The target was an RNA polymerase alpha subunit C-terminal domain-containing protein from Phocaeicola.

Target sequence, possibly a single domain of the protein: MGIVEKKLRTMAIRALCQGGFMKVNWCMRNEVKYTIESINVEVLIGTPDEDFKKYRGVGDKVLVEILKIRDKVKSLYNYD

Starting antibody Fv, with heavy and light chains each numbered sequentially: VH: EVQLQQSGAELVRPGALVKLSCKASGFTSTLLILHWVKQRPEQGLEWIGRILINLGRPIYDPKFQGKASITADTSSNTAYLQLSSLTSEDTAVYYCARDEHDVFFSWLGYWGQGTSVTVSS VL: DIQMTQSPASLSVSVGETVTITCRASENIDDDVAWYQQKQGKSPQLLVYAADELADGVPSRFSGSGSGTQYSLKINSLQSEDFGNYYCQHSENGRLLTFGGGTKLEIK

The two are predicted to dock like this:
Amino acid sequence: MGIVEKKLRTMAIRALCQGGFMKVNWCMRNEVKYTIESINVEVLIGTPDEDFKKYRGVGDKVLVEILKIRDKVKSLYNYD
Amino acid sequence: EVQLQQSGAELVRPGALVKLSCKASGFTSTLLILHWVKQRPEQGLEWIGRILINLGRPIYDPKFQGKASITADTSSNTAYLQLSSLTSEDTAVYYCARDEHDVFFSWLGYWGQGTSVTVSS
Amino acid sequence: DIQMTQSPASLSVSVGETVTITCRASENIDDDVAWYQQKQGKSPQLLVYAADELADGVPSRFSGSGSGTQYSLKINSLQSEDFGNYYCQHSENGRLLTFGGGTKLEIK
């Protein structure tokens, strides 16, 4: 299940888009589903953890999801 | 139409070297990651490694370090798998597959048709 | 490294039956699990990704479920074209991929 977790993941993506870290193509008339258009990889990786909290809706739980995204992007682009 | 086209079957002798290819076409993604997967006769799937086509950065399963070399040609969206010092253990079908991902999950959404390699004395 | 233990290794079942295949991870893998079908002599094909998302074109009799360390693929009302091999798969943060050992689904 994990309905709460899916909401937190969506909030994290929206915050990263707001902050210019990534751009996604949302599903028509529904911003729950998306495809990745682009990621500002070096900016995302180089942002200190606490700096993400300046974006709307980013509390401790959303921050955890943002950091998971950063870790995934690091791995995808071989920055680990 | 998304396609992964692999090179033809290989019949080679022990100790030789073979280079397999996988050409990706019909993709619109900005990040192209191709994986190589080995399947011995009547056996399961073994991950060999992957490469970011545009960056040429391979990663390998430790079991295949020294055996496999993965390279890419960005201009043709082609990945290569080179297998060296061939033995009977290398007789298998070799698949390429495209990494499909979002920022949380990954999966192999597209697979090539496979390339059969037979190592025979 | 994360290990994926798939069970059963084989099943002999009849058309119309319901089948469940399980995959257990050595640690929490946060739903990052995919399932593949491989018919005899063919390439593997994606069935399910992200634990429970059905891939495009896959019949609705297939479903994925699970969380944490245990995940399952269910096939309702088995069809003759469903016989073959099934594999689960996890990737460690988009890097090291691990396949389950596979399940051979045979006609009884």

All structures and effects described here were computed, and none was confirmed by experiment.

## Variant 1: heavy 31

Heavy p.Leu31Tyr was predicted to be neutral, and the starting design remained the parent. Tyrosine kept leucine's packing on target Tyr77, reached target Val41 and hydrogen-bonded to target Tyr79. Losses elsewhere, including the bond from heavy Ser106 to target Lys72, may have offset these gains.

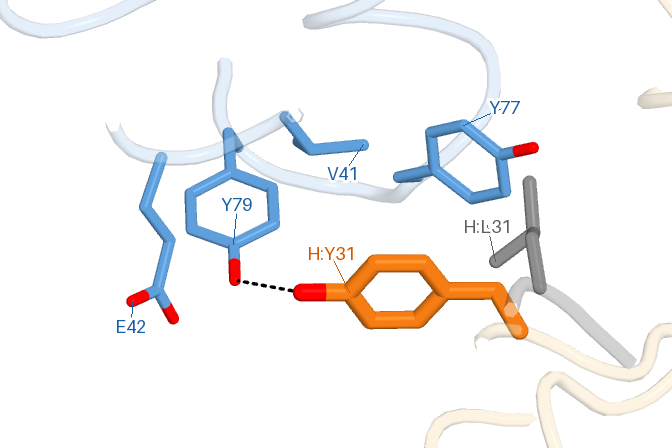
Heavy p.Leu31Tyr, with the old binder overlaid on the new pose, showing the old side chain in gray, the new in orange and target Val41, Glu42, Tyr77 and Tyr79 in blue. In every panel, a dashed line is a polar contact in that particular model; the text follows the consensus of the predictions, so the two can differ.

## Variant 2: heavy 50, light 53

Heavy p.Arg50Phe + light p.Glu53Arg greatly reduced predicted binding. In the parent, heavy Arg50 hydrogen-bonded to target Asn78 and the backbone of target Ser75 and Leu76, while light Glu53 grazed target Lys6. The variant could not be placed reliably. Phenylalanine cannot donate those bonds and arginine might repel the lysine, so either mutation could have been responsible.

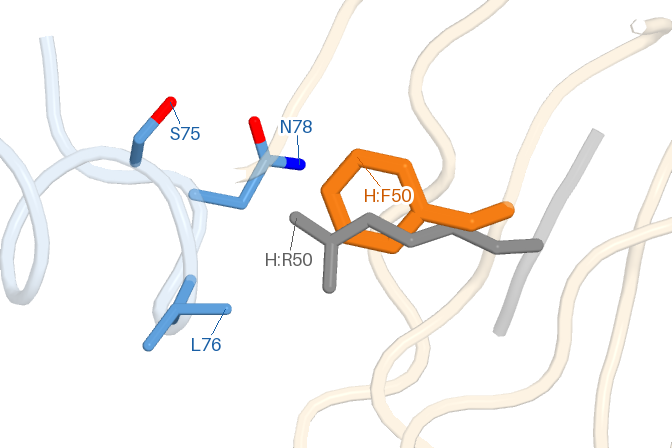
Heavy p.Arg50Phe with target Ser75, Leu76 and Asn78.

## Variant 3: heavy 58 and 104

Heavy p.Pro58Thr + heavy p.Phe104Tyr was predicted to be beneficial and became the parent. Threonine lightly touched target Asn78, where proline had made no stable contact. Tyrosine kept the packing on target Arg9 and Ile69, exchanged target Ile13 for Lys72 and hydrogen-bonded to target Glu65. Heavy His101 also gained a backbone bond with target Ile36. The mutations' contributions could not be separated.

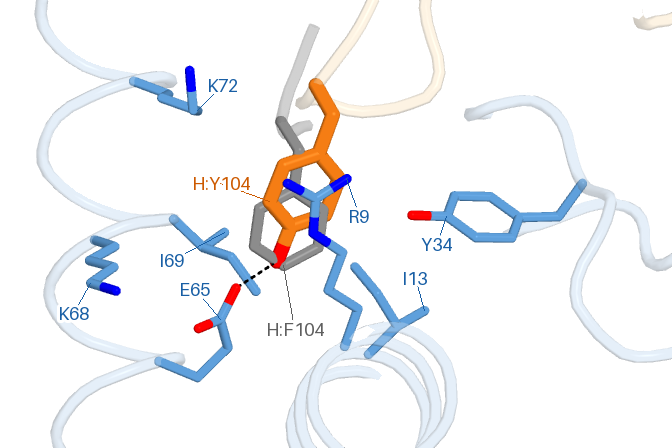
Heavy p.Phe104Tyr with target Arg9, Ile13, Glu65, Ile69 and Lys72.

## Variant 4: heavy 57

With heavy p.Arg57Ile, predicted binding was reduced. Isoleucine lay against target Tyr77 and Asn78 but lost arginine's hydrogen bond to the latter's backbone. This edge of the site seemed to prefer a long hydrogen-bond donor to a branched hydrocarbon.

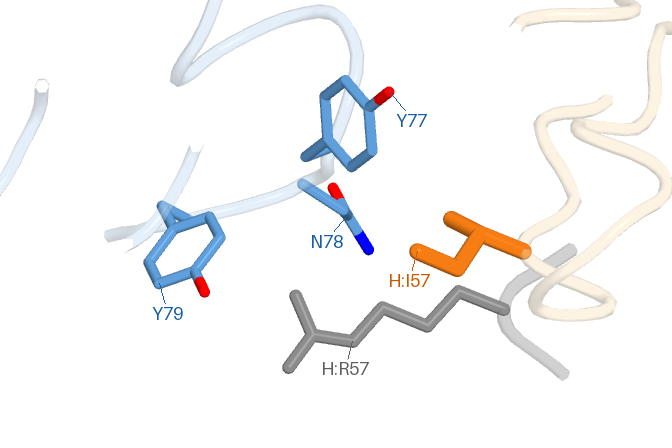
Heavy p.Arg57Ile beside target Tyr77, Asn78 and Tyr79.

## Variant 5: heavy 100

Heavy p.Glu100Ser improved predicted binding and was carried forward. Both side chains only brushed target Thr35, so direct contacts did not explain the gain. It may have arisen from a shift in pose, which brought heavy Ser29 and Leu31 onto target Glu37 and let the backbone of heavy Asp102 bond to target Lys72.

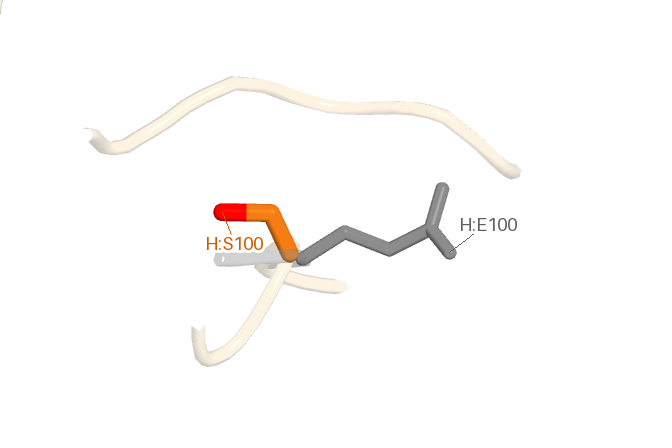
Heavy p.Glu100Ser, with the old binder overlaid on the new pose and no target residue near enough to draw.

## Variant 6: heavy 50 and 104

Heavy p.Arg50Ala + heavy p.Tyr104Gly was predicted to be strongly deleterious. Arginine had bonded to the backbone of target Ser75 and Leu76, and tyrosine had rested among target Arg9, Ile13, Glu65, Lys68 and Ile69. No dependable pose emerged, plausibly because a polar anchor and an aromatic one were removed together.

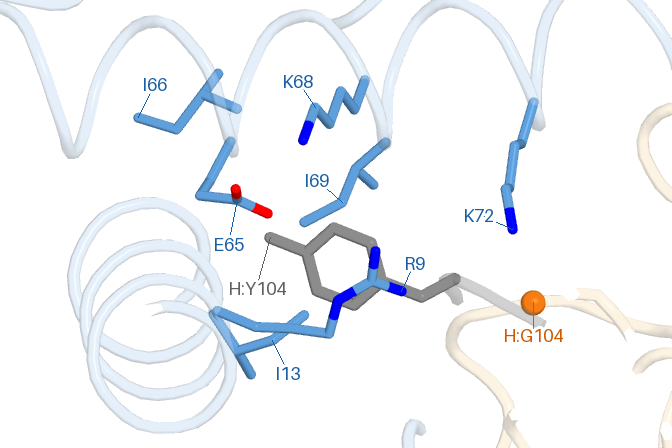
Heavy p.Tyr104Gly with target Arg9, Ile13, Glu65, Lys68 and Ile69.

## Variant 7: heavy 102 and 105, light 52 and 53

Heavy p.Asp102Glu + heavy p.Phe105Tyr + light p.Asp52Asn + light p.Glu53Leu reduced predicted binding. Heavy Glu102 gained contacts with target Lys33 and Tyr34, and heavy Tyr105 hydrogen-bonded to target Arg9 where phenylalanine had packed. Both light mutations, however, removed salt bridges to target Lys6. Lost charge pairing was a plausible cause, although it was not tested alone.

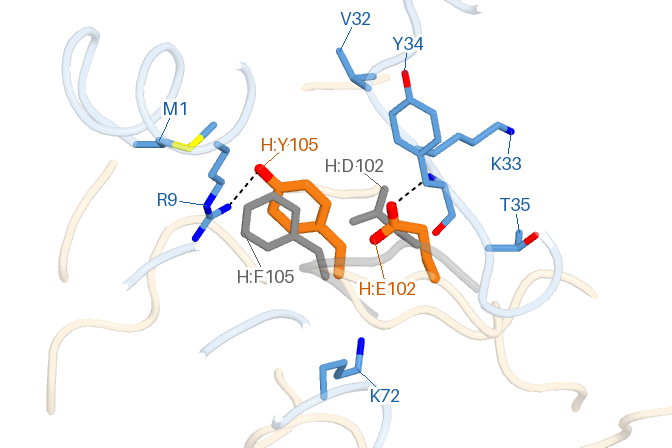
Heavy p.Asp102Glu + heavy p.Phe105Tyr with target Arg9, Lys33, Tyr34 and Lys72.

## Variant 8: heavy 33 and 104

For heavy p.Ile33Leu + heavy p.Tyr104Gly, predicted binding was sharply reduced. Leucine loosened the contact with target Leu76, glycine gave up tyrosine's packing across the target helices and merely grazed target Lys72, and the pose shifted. Together with variant 6, this suggested that the ring mattered, though glycine was never introduced alone.

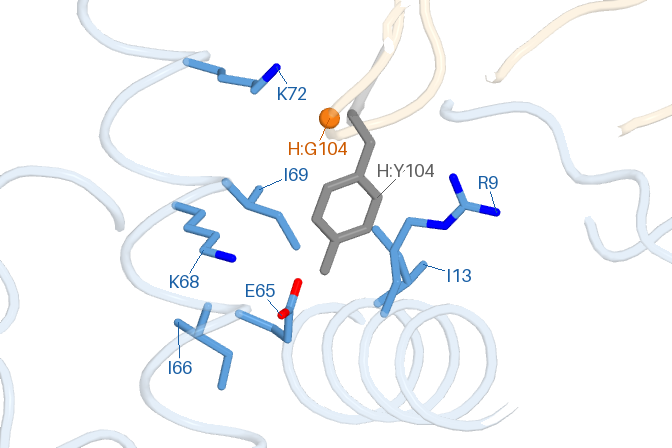
Heavy p.Tyr104Gly with target Arg9, Ile13, Glu65, Ile69 and Lys72.

## Variant 9: heavy 103

Heavy p.Val103Leu was predicted to be beneficial and was retained. Like valine, leucine nestled among target Ile13, Tyr34, Thr35, Ile36, Ile39 and Ile69, although a backbone bond with target Tyr34 was lost. Since its packing partners were the same, the larger side chain probably filled this hydrophobic pocket more completely.

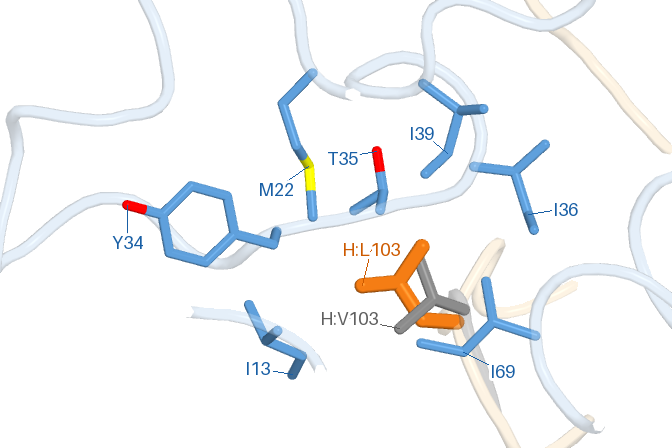
Heavy p.Val103Leu among target Ile13, Met22, Tyr34, Ile36, Ile39 and Ile69.

## Variant 10: heavy 31 and 57

The pair heavy p.Leu31Arg + heavy p.Arg57Lys was predicted to be deleterious. Heavy Lys57 preserved the contacts with target Tyr77 and Asn78. Heavy Arg31 gained a hydrogen bond to target Tyr77, but lost leucine's packing on target Ile36 and placed a positive charge near target Lys23, making it the likelier cause.

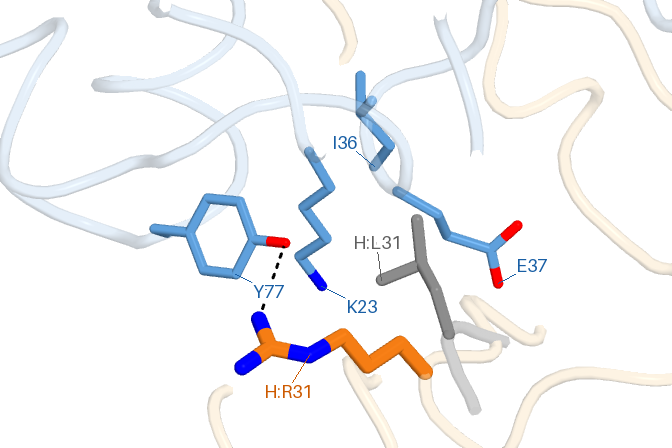
Heavy p.Leu31Arg with target Lys23, Ile36, Glu37 and Tyr77.

## Variant 11: heavy 104

The reversion heavy p.Tyr104Phe left predicted binding essentially unchanged, and the parent kept tyrosine. Phenylalanine still packed against target Arg9, Ile13, Glu65 and Ile69, but lacked the contact with target Lys68 and the bond to the backbone of target Glu65. The hydroxyl therefore appeared dispensable.

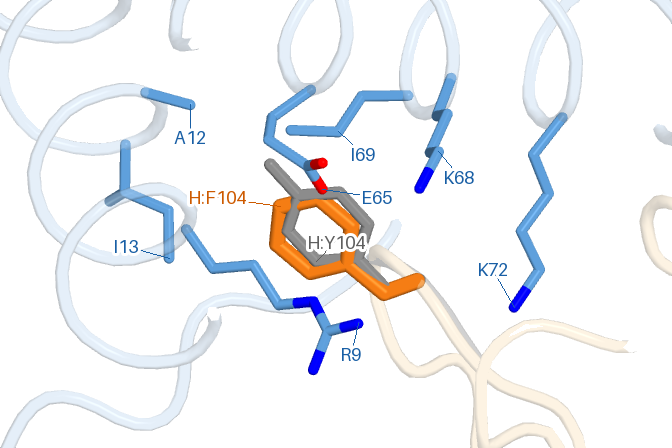
Heavy p.Tyr104Phe with target Arg9, Ile13, Glu65, Lys68 and Ile69.

## Variant 12: heavy 32, 54, 59 and 104

Heavy p.Leu32Asn + heavy p.Asn54Ser + heavy p.Ile59Arg + heavy p.Tyr104Phe improved predicted binding, and all four mutations entered the parent. Whereas heavy Ile59 had only skimmed target Ser75, arginine hydrogen-bonded to that residue's backbone and to target Asn78, and formed a salt bridge with target Asp80. Heavy positions 32 and 54 made no stable contact before or after, and heavy Phe104 retained the ring's packing. Heavy Arg59 was thus the most plausible contributor, but its effect was not isolated.

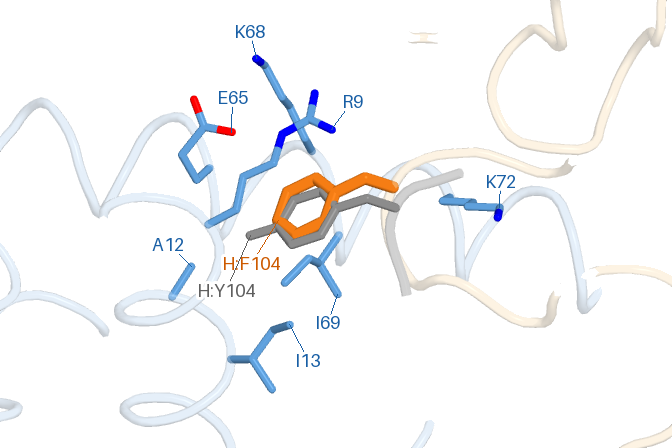
Heavy p.Tyr104Phe among target Arg9, Ile13, Glu65, Lys68 and Ile69.

## Variant 13: light 93

Light p.Asn93Tyr was predicted to be deleterious. Tyrosine lay along target Lys68, Asp71 and Lys72, but the bond from asparagine's backbone to target Ser75 disappeared, as did that from heavy Arg59 to target Asn78. Aromatic packing on this charged surface apparently did not compensate.

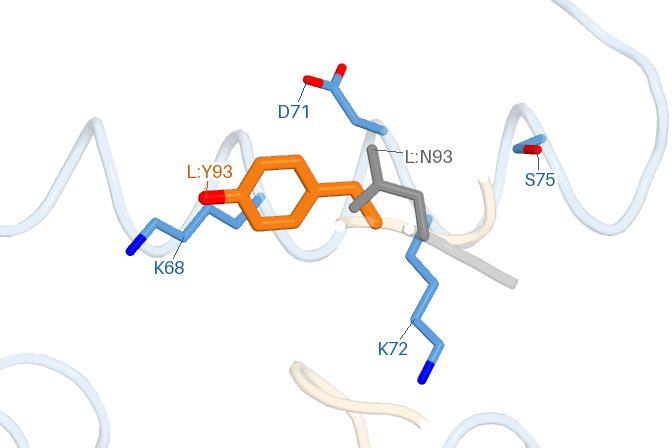
Light p.Asn93Tyr with target Lys68, Asp71, Lys72 and Ser75.

## Variant 14: heavy 52

Heavy p.Leu52Phe was predicted to be neutral and was not retained. The ring kept leucine's contact with target Tyr77 and reached target Leu76, while heavy Arg59 lost its bond to target Asn78. These changes may have cancelled out.

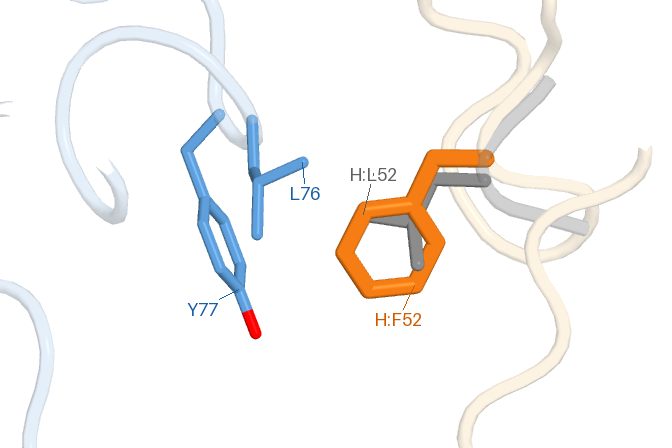
Heavy p.Leu52Phe beside target Leu76 and Tyr77.

## Variant 15: heavy 50 and 55

With heavy p.Arg50Lys + heavy p.Leu55Lys, predicted binding was reduced. Heavy Lys55 packed against target Tyr77 as leucine had, but heavy Lys50 lost the bonds to the backbone of target Ser75 and Leu76. Positive charge alone seemed a poor substitute for arginine's planar array of donors, although the second mutation may have contributed.

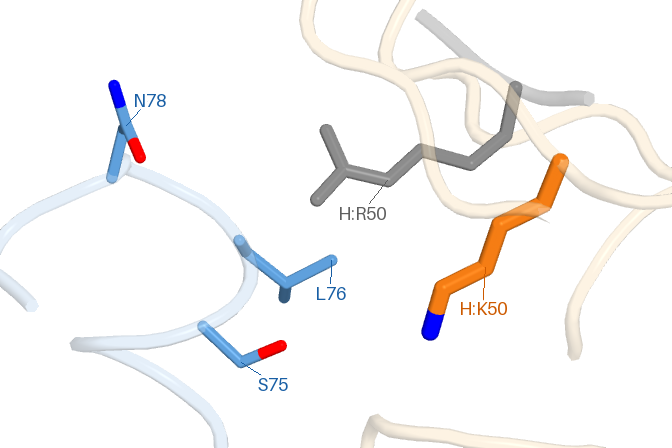
Heavy p.Arg50Lys with target Ser75, Leu76 and Asn78.

## Variant 16: heavy 50

Heavy p.Arg50Trp greatly reduced predicted binding. Tryptophan stayed against target Leu76 but made none of arginine's bonds to the target backbone, and heavy Leu52 and Arg57 lost interactions with target Tyr77. This single mutation supported the inference that bulk could not replace arginine's hydrogen bonding.

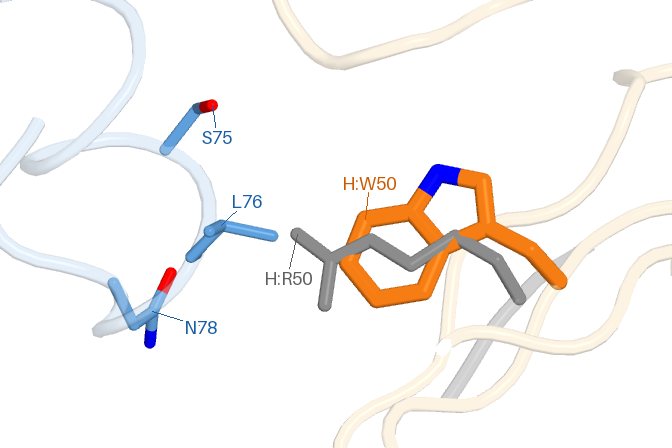
Heavy p.Arg50Trp with target Ser75, Leu76 and Asn78.

## Variant 17: heavy 103

Heavy p.Leu103Asp was predicted to be strongly deleterious. Leucine had sat among target Ile13, Met22, Tyr34, Ile36 and Ile69, whereas aspartate made only glancing contact with target Arg9, Tyr34 and Lys72 in a shifted pose. The cost of burying a carboxylate probably excluded it from the pocket.

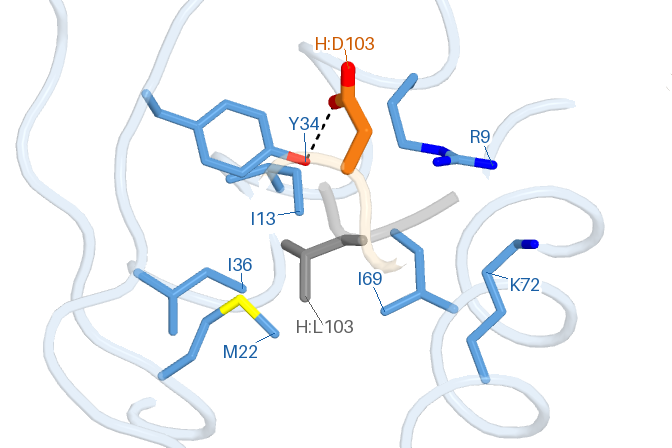
Heavy p.Leu103Asp with target Arg9, Ile13, Met22, Tyr34, Ile36, Ile69 and Lys72.

## The resulting design

Variant 12 was the best design overall, with predicted binding greatly improved over the start. Its heavy chain carried p.Leu32Asn + p.Asn54Ser + p.Pro58Thr + p.Ile59Arg + p.Glu100Ser + p.Val103Leu. Heavy position 104 had returned to phenylalanine, and the light chain was unchanged.

Final sequence: VH: EVQLQQSGAELVRPGALVKLSCKASGFTSTLNILHWVKQRPEQGLEWIGRILISLGRTRYDPKFQGKASITADTSSNTAYLQLSSLTSEDTAVYYCARDSHDLFFSWLGYWGQGTSVTVSS VL: DIQMTQSPASLSVSVGETVTITCRASENIDDDVAWYQQKQGKSPQLLVYAADELADGVPSRFSGSGSGTQYSLKINSLQSEDFGNYYCQHSENGRLLTFGGGTKLEIK

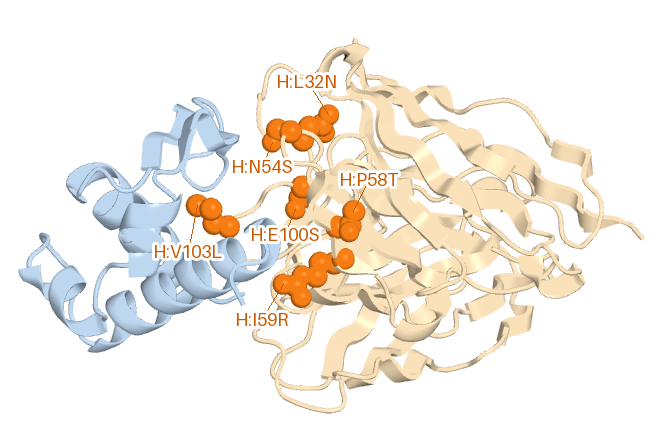
The final complex, with the target in pale blue, the binder in pale orange and side chains differing from the start as orange spheres.

The predictions favored a hydrophobic core supplied by the third heavy-chain binding loop. Leucine at heavy 103 suited the pocket lined by target Ile13, Met22, Tyr34, Ile36 and Ile69, and either phenylalanine or tyrosine served at heavy 104. Serine was preferred to glutamate at heavy 100, probably through its effect on the pose.

Beside this core, they favored hydrogen-bond donors facing target Ser75 to Asp80: arginine at heavy 50 above all, at heavy 57 and probably at heavy 59. Asparagine was preferred to tyrosine at light 93. Acidic light residues 30, 32, 52 and 53 complemented target Lys68, Arg9 and Lys6, although none was varied alone.

The changes most clearly disfavored were replacing heavy Arg50 and putting an acid at heavy 103. Combined mutations also argued against glycine at heavy 104, a positive charge at heavy 31 and removal of the acids facing target Lys6. Larger aromatic side chains at heavy 31 and 52 added contacts without improving predicted binding.